# Side-chain substitutions in a minibinder against a Pvc16 N-terminal domain-containing protein

The site on this target, a Pvc16 N-terminal domain-containing protein from Actinomycetes, posed a problem of mixed chemistry. Leucine, isoleucine and proline side chains lay among acidic and basic ones, spread across both loops and helices. A binder had to cover nonpolar surface without stranding the neighboring charges and backbone groups away from water or a partner.

Target sequence: MLIPAVEDALELYLRRTLPLTDDIGDISFDPPSGTWSAQVNRITVNAFLYAVARSSQPPRSSAPRAAADGTIERRAPLPLVQFSYLVSAWAGSVRDEHQLLGEVLTRLLAIQVLPEWAVETELSSSIQVALATDEMNRPRDLWGALGGGLKASFTLLVTVASDAYDWETASTSVAELSARTSAKPRTEPAGAQAWGTDTPKPTSSQTPDAQPPPESAASGR

Starting minibinder, 66 residues: SRRRLRRRIRRRFRRIMLGDGEDDPDYEPLSKNEQFEAWKLFSRLREENPGLTDKEAVEEWIRRDQ

Predicted structure:
């Protein structure tokens, strides 16, 4: 399940890197309504999914794969989907909330994709993360709709391949196809070429590890 | 006070990470302010003890903070 898998991965990444273990605080995906906020008893990072859209990135191609019986399986390029999360931090004072929010921001800016160790469910692509640029949804509209006062927050954009298409068996194996085409070559449509390869995940220099982030001597952000 | 805060944080860590005092009827959960201070302390312990697990780092701190 795509959305729960993304949220489980976001939670594991943030719990490990902040750190924010279960014994110290919460990560919540609930709408941060006035009712929800009144019930918050622990320091909390909230990530509220408020939009799902098709990404403008090209569909994700998958390299052909061999089945156990020697047949070749192919899959049409997967449309990418984009999730928009409103991220906020909850603590006992505004200063503490800003400090926690800033650490969340720093951990998410440090990466372009969630590291493999955070993704425990098999997915068809890596999970890309990016912050929304300054002209994204106005937070006033979102917070107003939630019934709360405007709160310091940012929008996290998550992009991942959809599960729109299944693997399909080619009509024959490459060996059988070669034998048939040797007898009478045909002009094949360009769609006979591979649909591409999975985008590689960033190297370890681009992905955060399980090690803690540096204590922030990084003033200001 | 700061000494009371550290004692409450120590009790929380013992209870949750080490399993001590889980049956204490007088246990009071940390407030949000106390949790934030616990978060800062735990972040520092992890940074200072990169070769230890979280449980080991907490055990070492409890022993030294006595």
């Amino acid at each position: 399940m795509l959305i729960p898998a993304v949220e489980d991965a976001l939670e594991l990444y943030l719990r490990r890197t902040l750190p924010l273990t279960d014994d110290i605080g919460d990560i919540s995906f609930d709408p941060p309504s006035g009712t929800w906020s009144a019930q918050v008893n622990r320091i909390t990072v909230n990530a509220f999914l408020y939009a799902v859209a098709r990404s403008s990135q090209p569909p994700r191609s998958s390299a052909p794969r061999a089945a156990a019986d020697g047949t070749i399986e192919r899959r049409a390029p997967l449309p990418l989907v984009q999730f928009s999360y409103l991220v906020s931090a909850w603590a006992g004072s505004v200063r503490d909330e800003h400090q926690l929010l800033g650490e969340v921001l720093t951990r998410l800016l440090a990466i372009q994709v969630l590291p493999e160790w955070a993704v425990e469910t098999e997915l068809s692509s890596s999970i890309q993360v990016a912050l929304a640029t300054d002209e994204m949804n106005r937070p006033r509209d979102l917070w107003g709709a939630l019934g709360g006062g405007l709160k310091a927050s940012f929008t996290l954009l998550v992009t991942v391949a959809s599960d729109a298409y299944d693997w399909e068996t080619a009509s024959t194996s490459v060996a059988e196809l070669s034998a048939r085409t040797s007898a009478k070559p045909r002009t094949e449509p360009a769609g006979a070429q591979a649909w591409g390869t999975d985008t590689p995940k960033p190297t370890s220099s681009q992905t955060p590890d399980a090690q803690p982030p540096p204590e922030s001597a990084a003033s200001g952000r | 006070s700061r000494r009371r805060l550290r004692r409450r944080i120590r009790r929380r860590f013992r209870r949750i990470m080490l399993g001590d005092g889980e049956d204490d009827p007088d246990y009071e959960p940390l407030s949000k302010n106390e949790q934030f201070e616990a978060w800062k302390l735990f972040s520092r312990l992890r940074e200072e003890n990169p070769g230890l697990t979280d449980k080991e780092a907490v055990e070492e701190w409890i022993r030294r903070d006595q």

All structures and effects on binding were computed predictions, not measurements. Each trial applied its substitutions to the current lead, meaning the best design up to that point.

## Trial 1: L30M

Predicted affinity (L30M): no real departure from the starting design. L30 lay in a binder loop and had no steady contact with the target. Methionine, similarly nonpolar but more flexible, only grazed target D23, apparently too little to matter. The starting design remained the current lead.

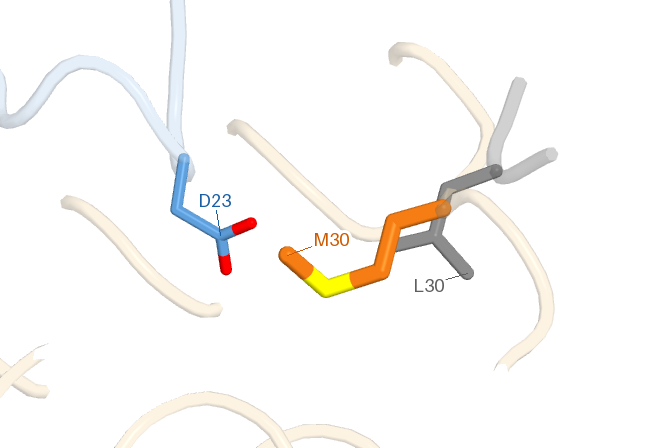
Binder L30M near target D23, with the old side chain in gray, the new one in orange and the target residue in blue. Each close-up shows one of several predicted models, with close polar atoms joined by dashes; the description keeps to bonds found in a majority of the models.

## Trial 2: K32A + S43R

Per the model, K32A + S43R probably lowered affinity by a wide margin. In the binder's second helix, K32 had rested against target N41, R42 and A91, while S43 had only brushed target L18 and P19. The variant could not be placed reliably, so its contacts were unknown. Alanine removed most of lysine's hydrocarbon stem, a plausible loss of packing, but this trial could not separate that from the added arginine. The pair was dropped.

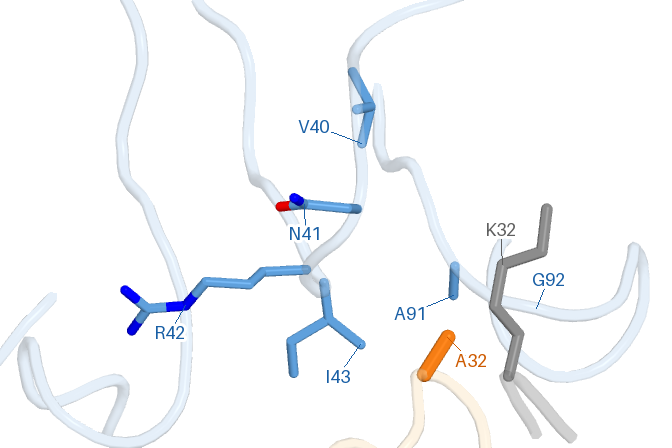
Binder K32A with target V40, N41, R42, I43, A91 and G92.

## Trial 3: M17R + R46Q

M17R + R46Q left the design a weaker binder in the prediction. M17, in the binder's first helix, had lightly touched target D23. R46, in the second, had hydrogen-bonded to the backbone of target R16 and lain against target P19. No dependable arrangement emerged for the variant. Either the new charge at position 17 or the shorter reach at 46 could have been responsible, and neither was kept.

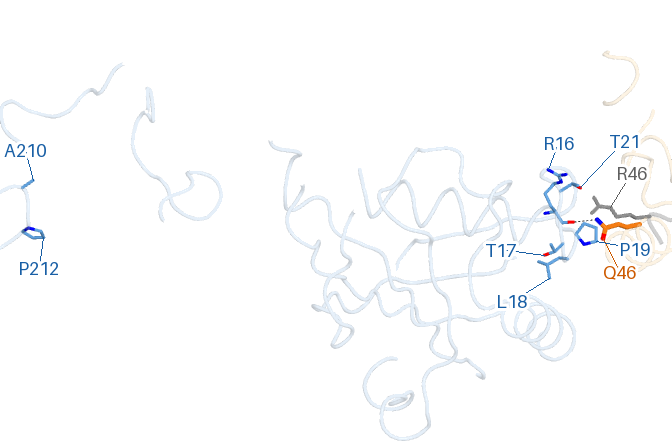
Binder R46Q with target residues including R16, L18, P19 and T21.

## Trial 4: R12Y + I16V

The R12Y + I16V variant was predicted to bind far more tightly than the current lead. In the first helix, binder R12 had hydrogen-bonded to the backbone of target D23, but it also sat near the like charge of target R42. Y12 instead lay against target I24. Binder I16 had packed against target D23, which the smaller valine scarcely reached.

Elsewhere, binder M17, N33 and F36 gained contact with target I24, G92 and I43, respectively, while binder K32 and Q35 lost their respective packing against target R42 and I43. Trading charge repulsion for nonpolar contact was a reasonable explanation, although neither substitution was tested alone. This variant became the current lead.

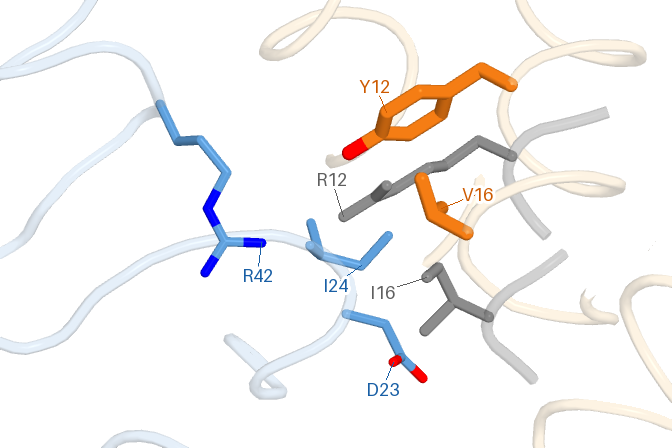
Binder R12Y + I16V with target D23, I24 and R42.

## Trial 5: Q35I + F42Y

Introducing Q35I + F42Y into the binder's second helix sharply lowered its computed affinity. Q35 had hydrogen-bonded to the backbone of target N41 and I43 and leaned on target R42. Binder F42 had covered target P19, T21 and I24. Isoleucine has no side-chain group for such bonds, and tyrosine adds a hydroxyl to the ring, so either might have hurt. The variant's placement was too uncertain to tell, and it was discarded.

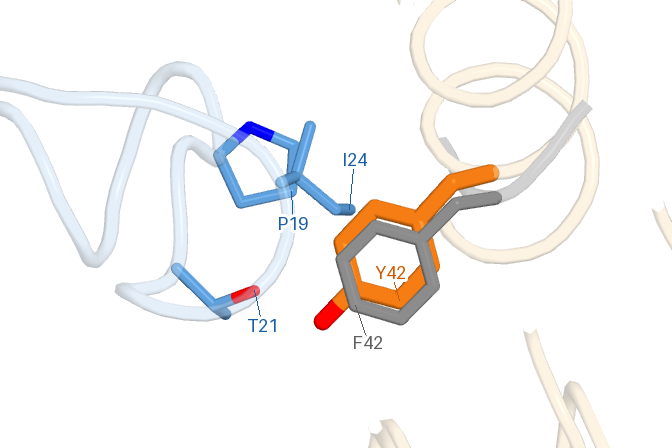
Binder F42Y with target P19, T21 and I24.

## Trial 6: F36H + F42N

Predicted affinity (F36H + F42N): a decline from the current lead. In the second helix, binder F36 had contacted target I43, D96 and Q99. Histidine kept the latter two and hydrogen-bonded to Q99, but lost I43. Binder N42 retained target I24 while giving up P19 and T21.

Binder K32, Q35 and W39 picked up packing against target R42, I43 and Q99, respectively, and Q35 lost its bond to the target N41 backbone. The new contacts apparently did not repay the loss of nonpolar coverage. Both phenylalanines stayed.

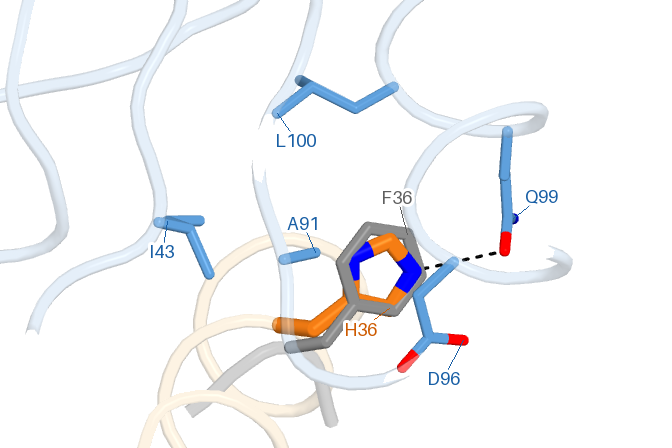
Binder F36H with target I43, A91, D96, Q99 and L100.

## Trial 7: Y12H + F36N

According to the model, Y12H + F36N probably reduced affinity severely. Binder Y12 had lain against target I24, and binder F36 against target I43, D96 and Q99. Smaller, more polar side chains would be expected to cover those isoleucines poorly, but there was no trustworthy complex to confirm this or divide the blame. The current lead stood.

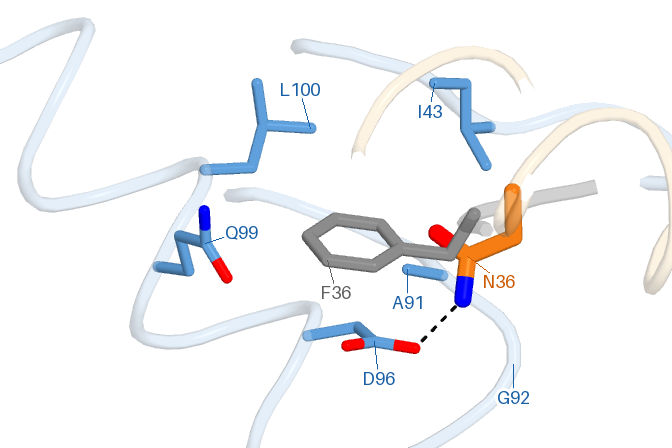
Binder F36N with target residues including I43, D96, Q99 and L100.

## Trial 8: M17R + L52W

M17R + L52W made the design a much weaker predicted binder. Binder M17 had packed against target I24, whereas arginine formed a hydrogen bond to target T21 and a salt bridge with target D23. Binder loop position 52 made no lasting target contact with either side chain.

Binder Y12 gained a hydrogen bond to target D23, and binder K32 met target R42. However, binder N33 left target G92, binder F42 left target T21, and binder Q35 lost its bond to the target N41 backbone. The new polar contacts may have been a poor trade for this packing and bonding, though the tryptophan could also have disturbed the binder itself. Neither substitution was retained.

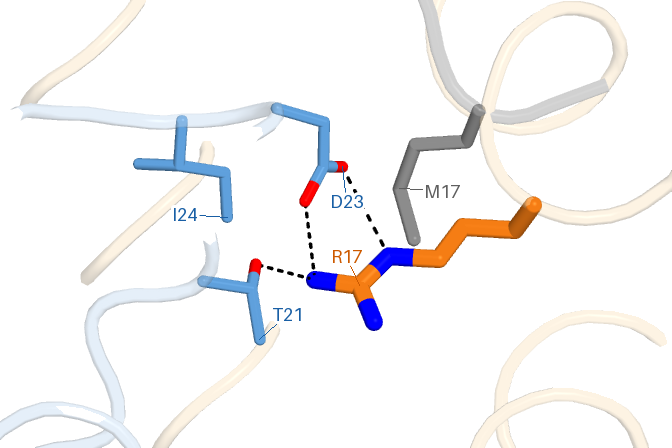
Binder M17R with target T21, D23 and I24.

## Trial 9: F36I + R46N

The modelled complex with the F36I + R46N variant was much less tight than that of the current lead. Binder F36 had spanned target I43, D96 and Q99. Binder R46 had bonded to the target R16 backbone and touched target P19 and S219. The variant found no convincing position on the target. Isoleucine preserved nonpolar character but not the flat ring, and asparagine shortened the reach, so shape or length may have mattered. The pair was set aside.

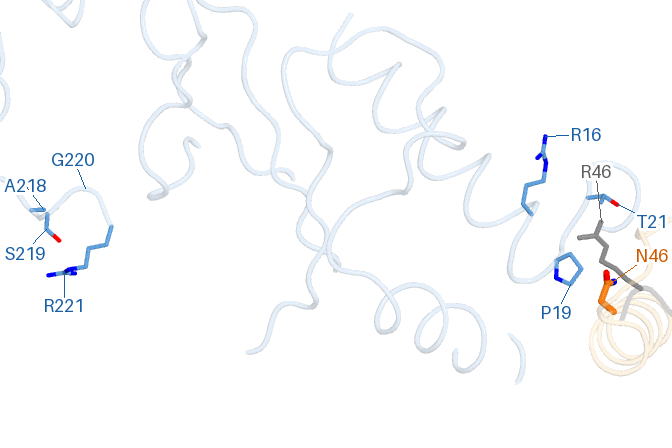
Binder R46N with target residues including R16, P19, T21 and S219.

## Trial 10: M17Y + T53S

Introducing M17Y + T53S greatly lowered the binder's predicted affinity. Y17 hydrogen-bonded to target T21 in place of methionine's contact with target I24. Binder loop position 53 had no consistent target contact before or after. Binder K32 shifted from target A91 to R42, binder N33 lost target G92, and binder Q35 lost its bond to the target N41 backbone.

As with arginine, a polar contact had replaced packing against target I24. This suggested that methionine suited position 17, although it was never replaced on its own. The current lead was unchanged.

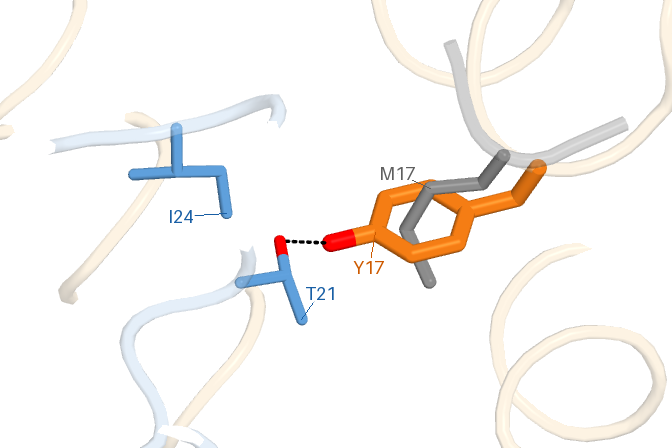
Binder M17Y with target T21 and I24, the old binder overlaid on the new pose.

## Trial 11: F36L + R46P

Predicted affinity (F36L + R46P): a steep decline from the current lead. Leucine removed the aromatic ring that had met target I43, D96 and Q99. Proline could not reproduce arginine's bond to the target R16 backbone and, lacking a backbone NH, may also have distorted the binder's second helix. With no reliable complex, both explanations remained inferences. The variant was dropped.

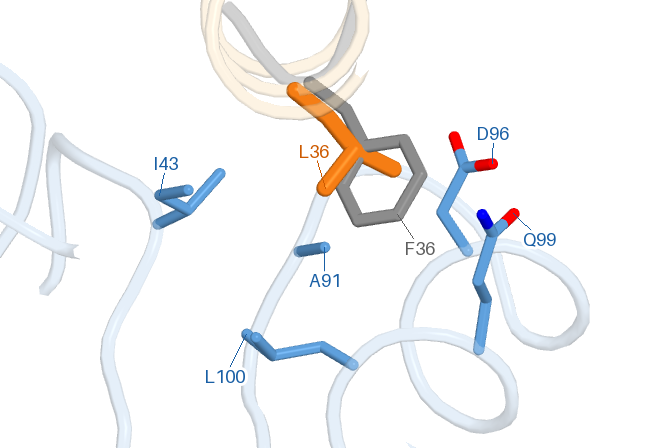
Binder F36L with target I43, A91, D96, Q99 and L100.

## Trial 12: F42Y

Per the model, F42Y alone probably cut affinity heavily. Tyrosine kept phenylalanine's contacts with target P19 and I24 but lost T21, and binder M17 came away from target I24. These modest changes did not fully explain so large a decline. Because the variant carrying the smaller, polar N42 had suffered less, the hydroxyl's extra length seemed a likelier cause than polarity alone. F42Y could thus have sufficed for the result of trial 5, leaving the effect of Q35I unknown. The binder kept F42.

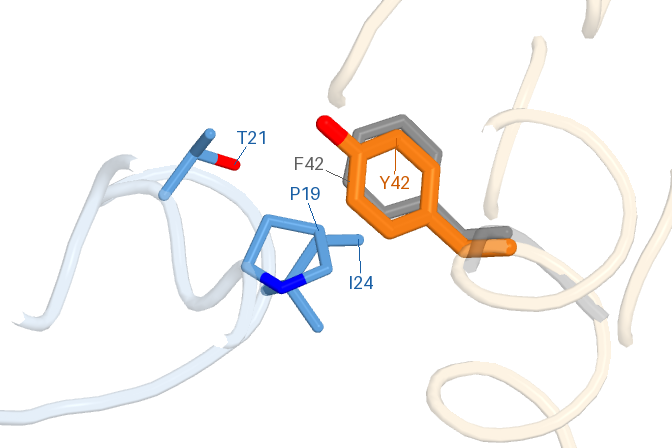
Binder F42Y with target P19, T21 and I24.

## Trial 13: D20E + S43R

D20E + S43R left the design a stronger binder in the prediction. Binder loop position 20 made no steady target contact as either acid. Where S43 had only skimmed target L18 and P19, binder R43 lay against P19 and formed a salt bridge with target E103. Binder Q35 lost its bond to the target I43 backbone.

Arginine's long stem and charged tip plausibly suited this pairing of proline and glutamate, though a contribution from D20E could not be excluded. The result also cast suspicion on K32A in trial 2, albeit in a different background. Both substitutions entered the current lead.

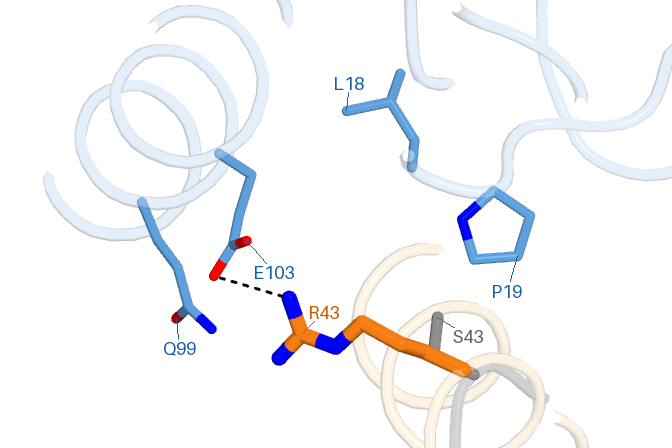
Binder S43R with target L18, P19, Q99 and E103.

## Trial 14: K32L

The K32L variant was computed to bind more tightly than the current lead. Binder K32 had hydrogen-bonded to the target V40 backbone and touched target N41 and A91. Leucine gave up that bond but nestled against target N41, R42, I43, A91 and G92. Broader packing, perhaps helped by removing a positive charge near target R42, appeared to outweigh the loss. K32L was carried forward.

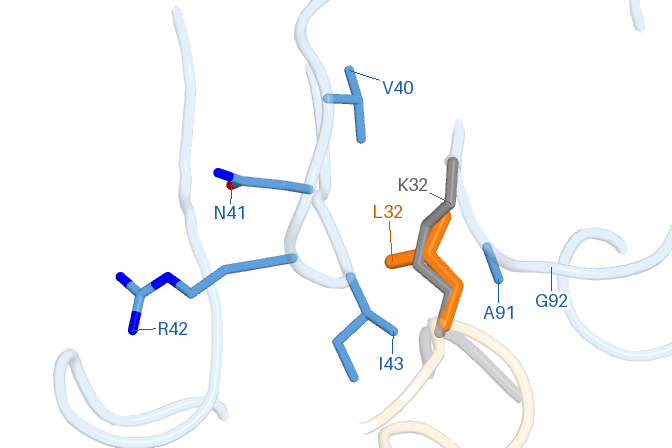
Binder K32L with target V40, N41, R42, I43, A91 and G92.

## Trial 15: K40Q

Introducing K40Q into the binder kept its predicted affinity about level. K40, in the second helix, had made only glancing contact with target Q99, and glutamine formed a hydrogen bond to it. Contact with target I24 was gained by binder F42 and lost by binder F13. The new bond may have done little more than replace bonds to water. The current lead kept K40.

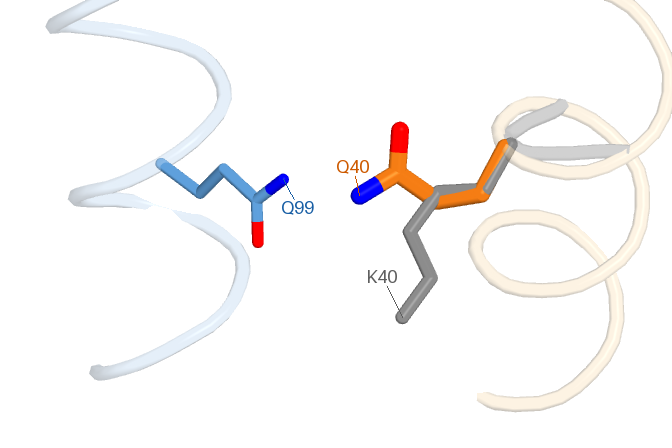
Binder K40Q with target Q99.

## Trial 16: N33K + W39Y

Predicted affinity (N33K + W39Y): essentially unchanged from the current lead. In the second helix, binder position 33 touched target G92 with either side chain. Binder W39 had bonded to the target P19 backbone and packed against target I24, I43, L100 and E103. Y39 hydrogen-bonded to the target L18 backbone and E103, and contacted target L18, P19, L20, I24, I43 and L100.

Binder Y12 and Q35 gained bonds to the backbone of target D23 and I43, respectively, and binder F36 reached target L100. Binder Y12 and M17 both lost target I24. Tyrosine seemed to fill much the same role as tryptophan, with gains and losses roughly balancing. The pair was not adopted.

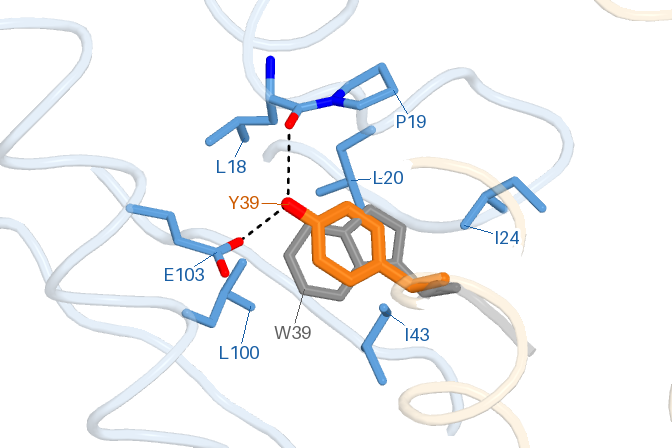
Binder W39Y with target L18, P19, L20, I24, I43, L100 and E103.

## Trial 17: F13Y + R46K

By the model's estimate, F13Y + R46K probably made little difference to affinity. Binder F13, in the first helix, had packed against target I24, and binder R46 against target P19. Each replacement only just reached its partner. Binder Y12 also lost target I24, but binder F42 gained it, and binder Q35 bonded to the target I43 backbone, which may have compensated. The current lead was retained.

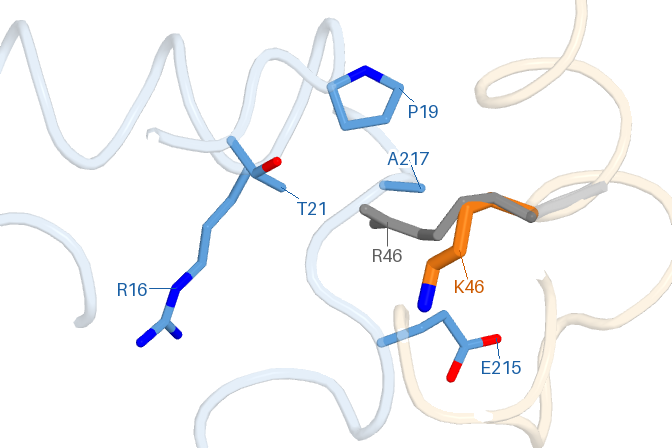
Binder R46K with target residues including R16, P19 and T21.

## The final design

The best design overall came from trial 14 and carried R12Y + I16V + D20E + K32L + S43R. Its interface was modelled with confidence, and it was predicted to bind far better than the starting design.

Final sequence: SRRRLRRRIRRYFRRVMLGEGEDDPDYEPLSLNEQFEAWKLFRRLREENPGLTDKEAVEEWIRRDQ

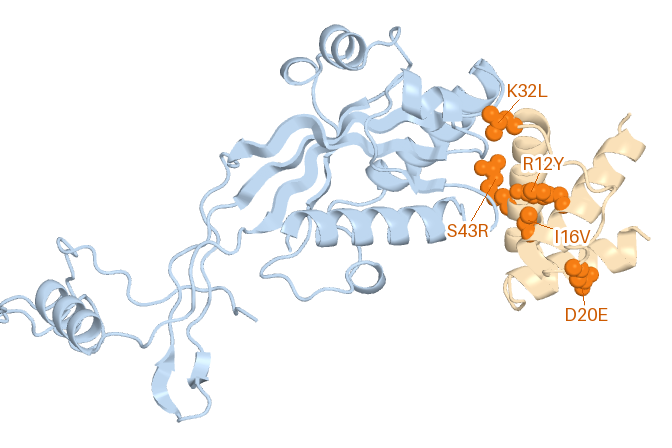
The whole final complex, with the target in pale blue, the binder in pale orange and the side chains that differ from the start as orange spheres.

## What this target wanted from a binder

The predictions favored nonpolar coverage of target P19, I24 and I43, carried mainly by the binder's second helix. That meant leucine at binder position 32, phenylalanine at 36 and 42, and an aromatic hydrogen-bond donor at 39, either tryptophan or tyrosine. On the first helix, they favored Y12 (introduced with V16) and M17, which joined binder F13 around target I24. Polar support came from binder Q35 at the target N41 backbone and binder R43 at target E103, although R43 also lay near the like charge of target R107. Binder positions 13, 30, 33 and 40 tolerated the substitutions tried, and position 46 accepted lysine in place of arginine.

The predictions most clearly disfavored tyrosine at binder position 42. On the evidence of paired substitutions only, they also disfavored replacing F36, cutting position 32 to alanine, placing arginine or tyrosine at 17, and putting shorter, uncharged residues at 46. Variants that added a hydrogen bond or salt bridge while giving up nonpolar packing generally fared no better, and often worse.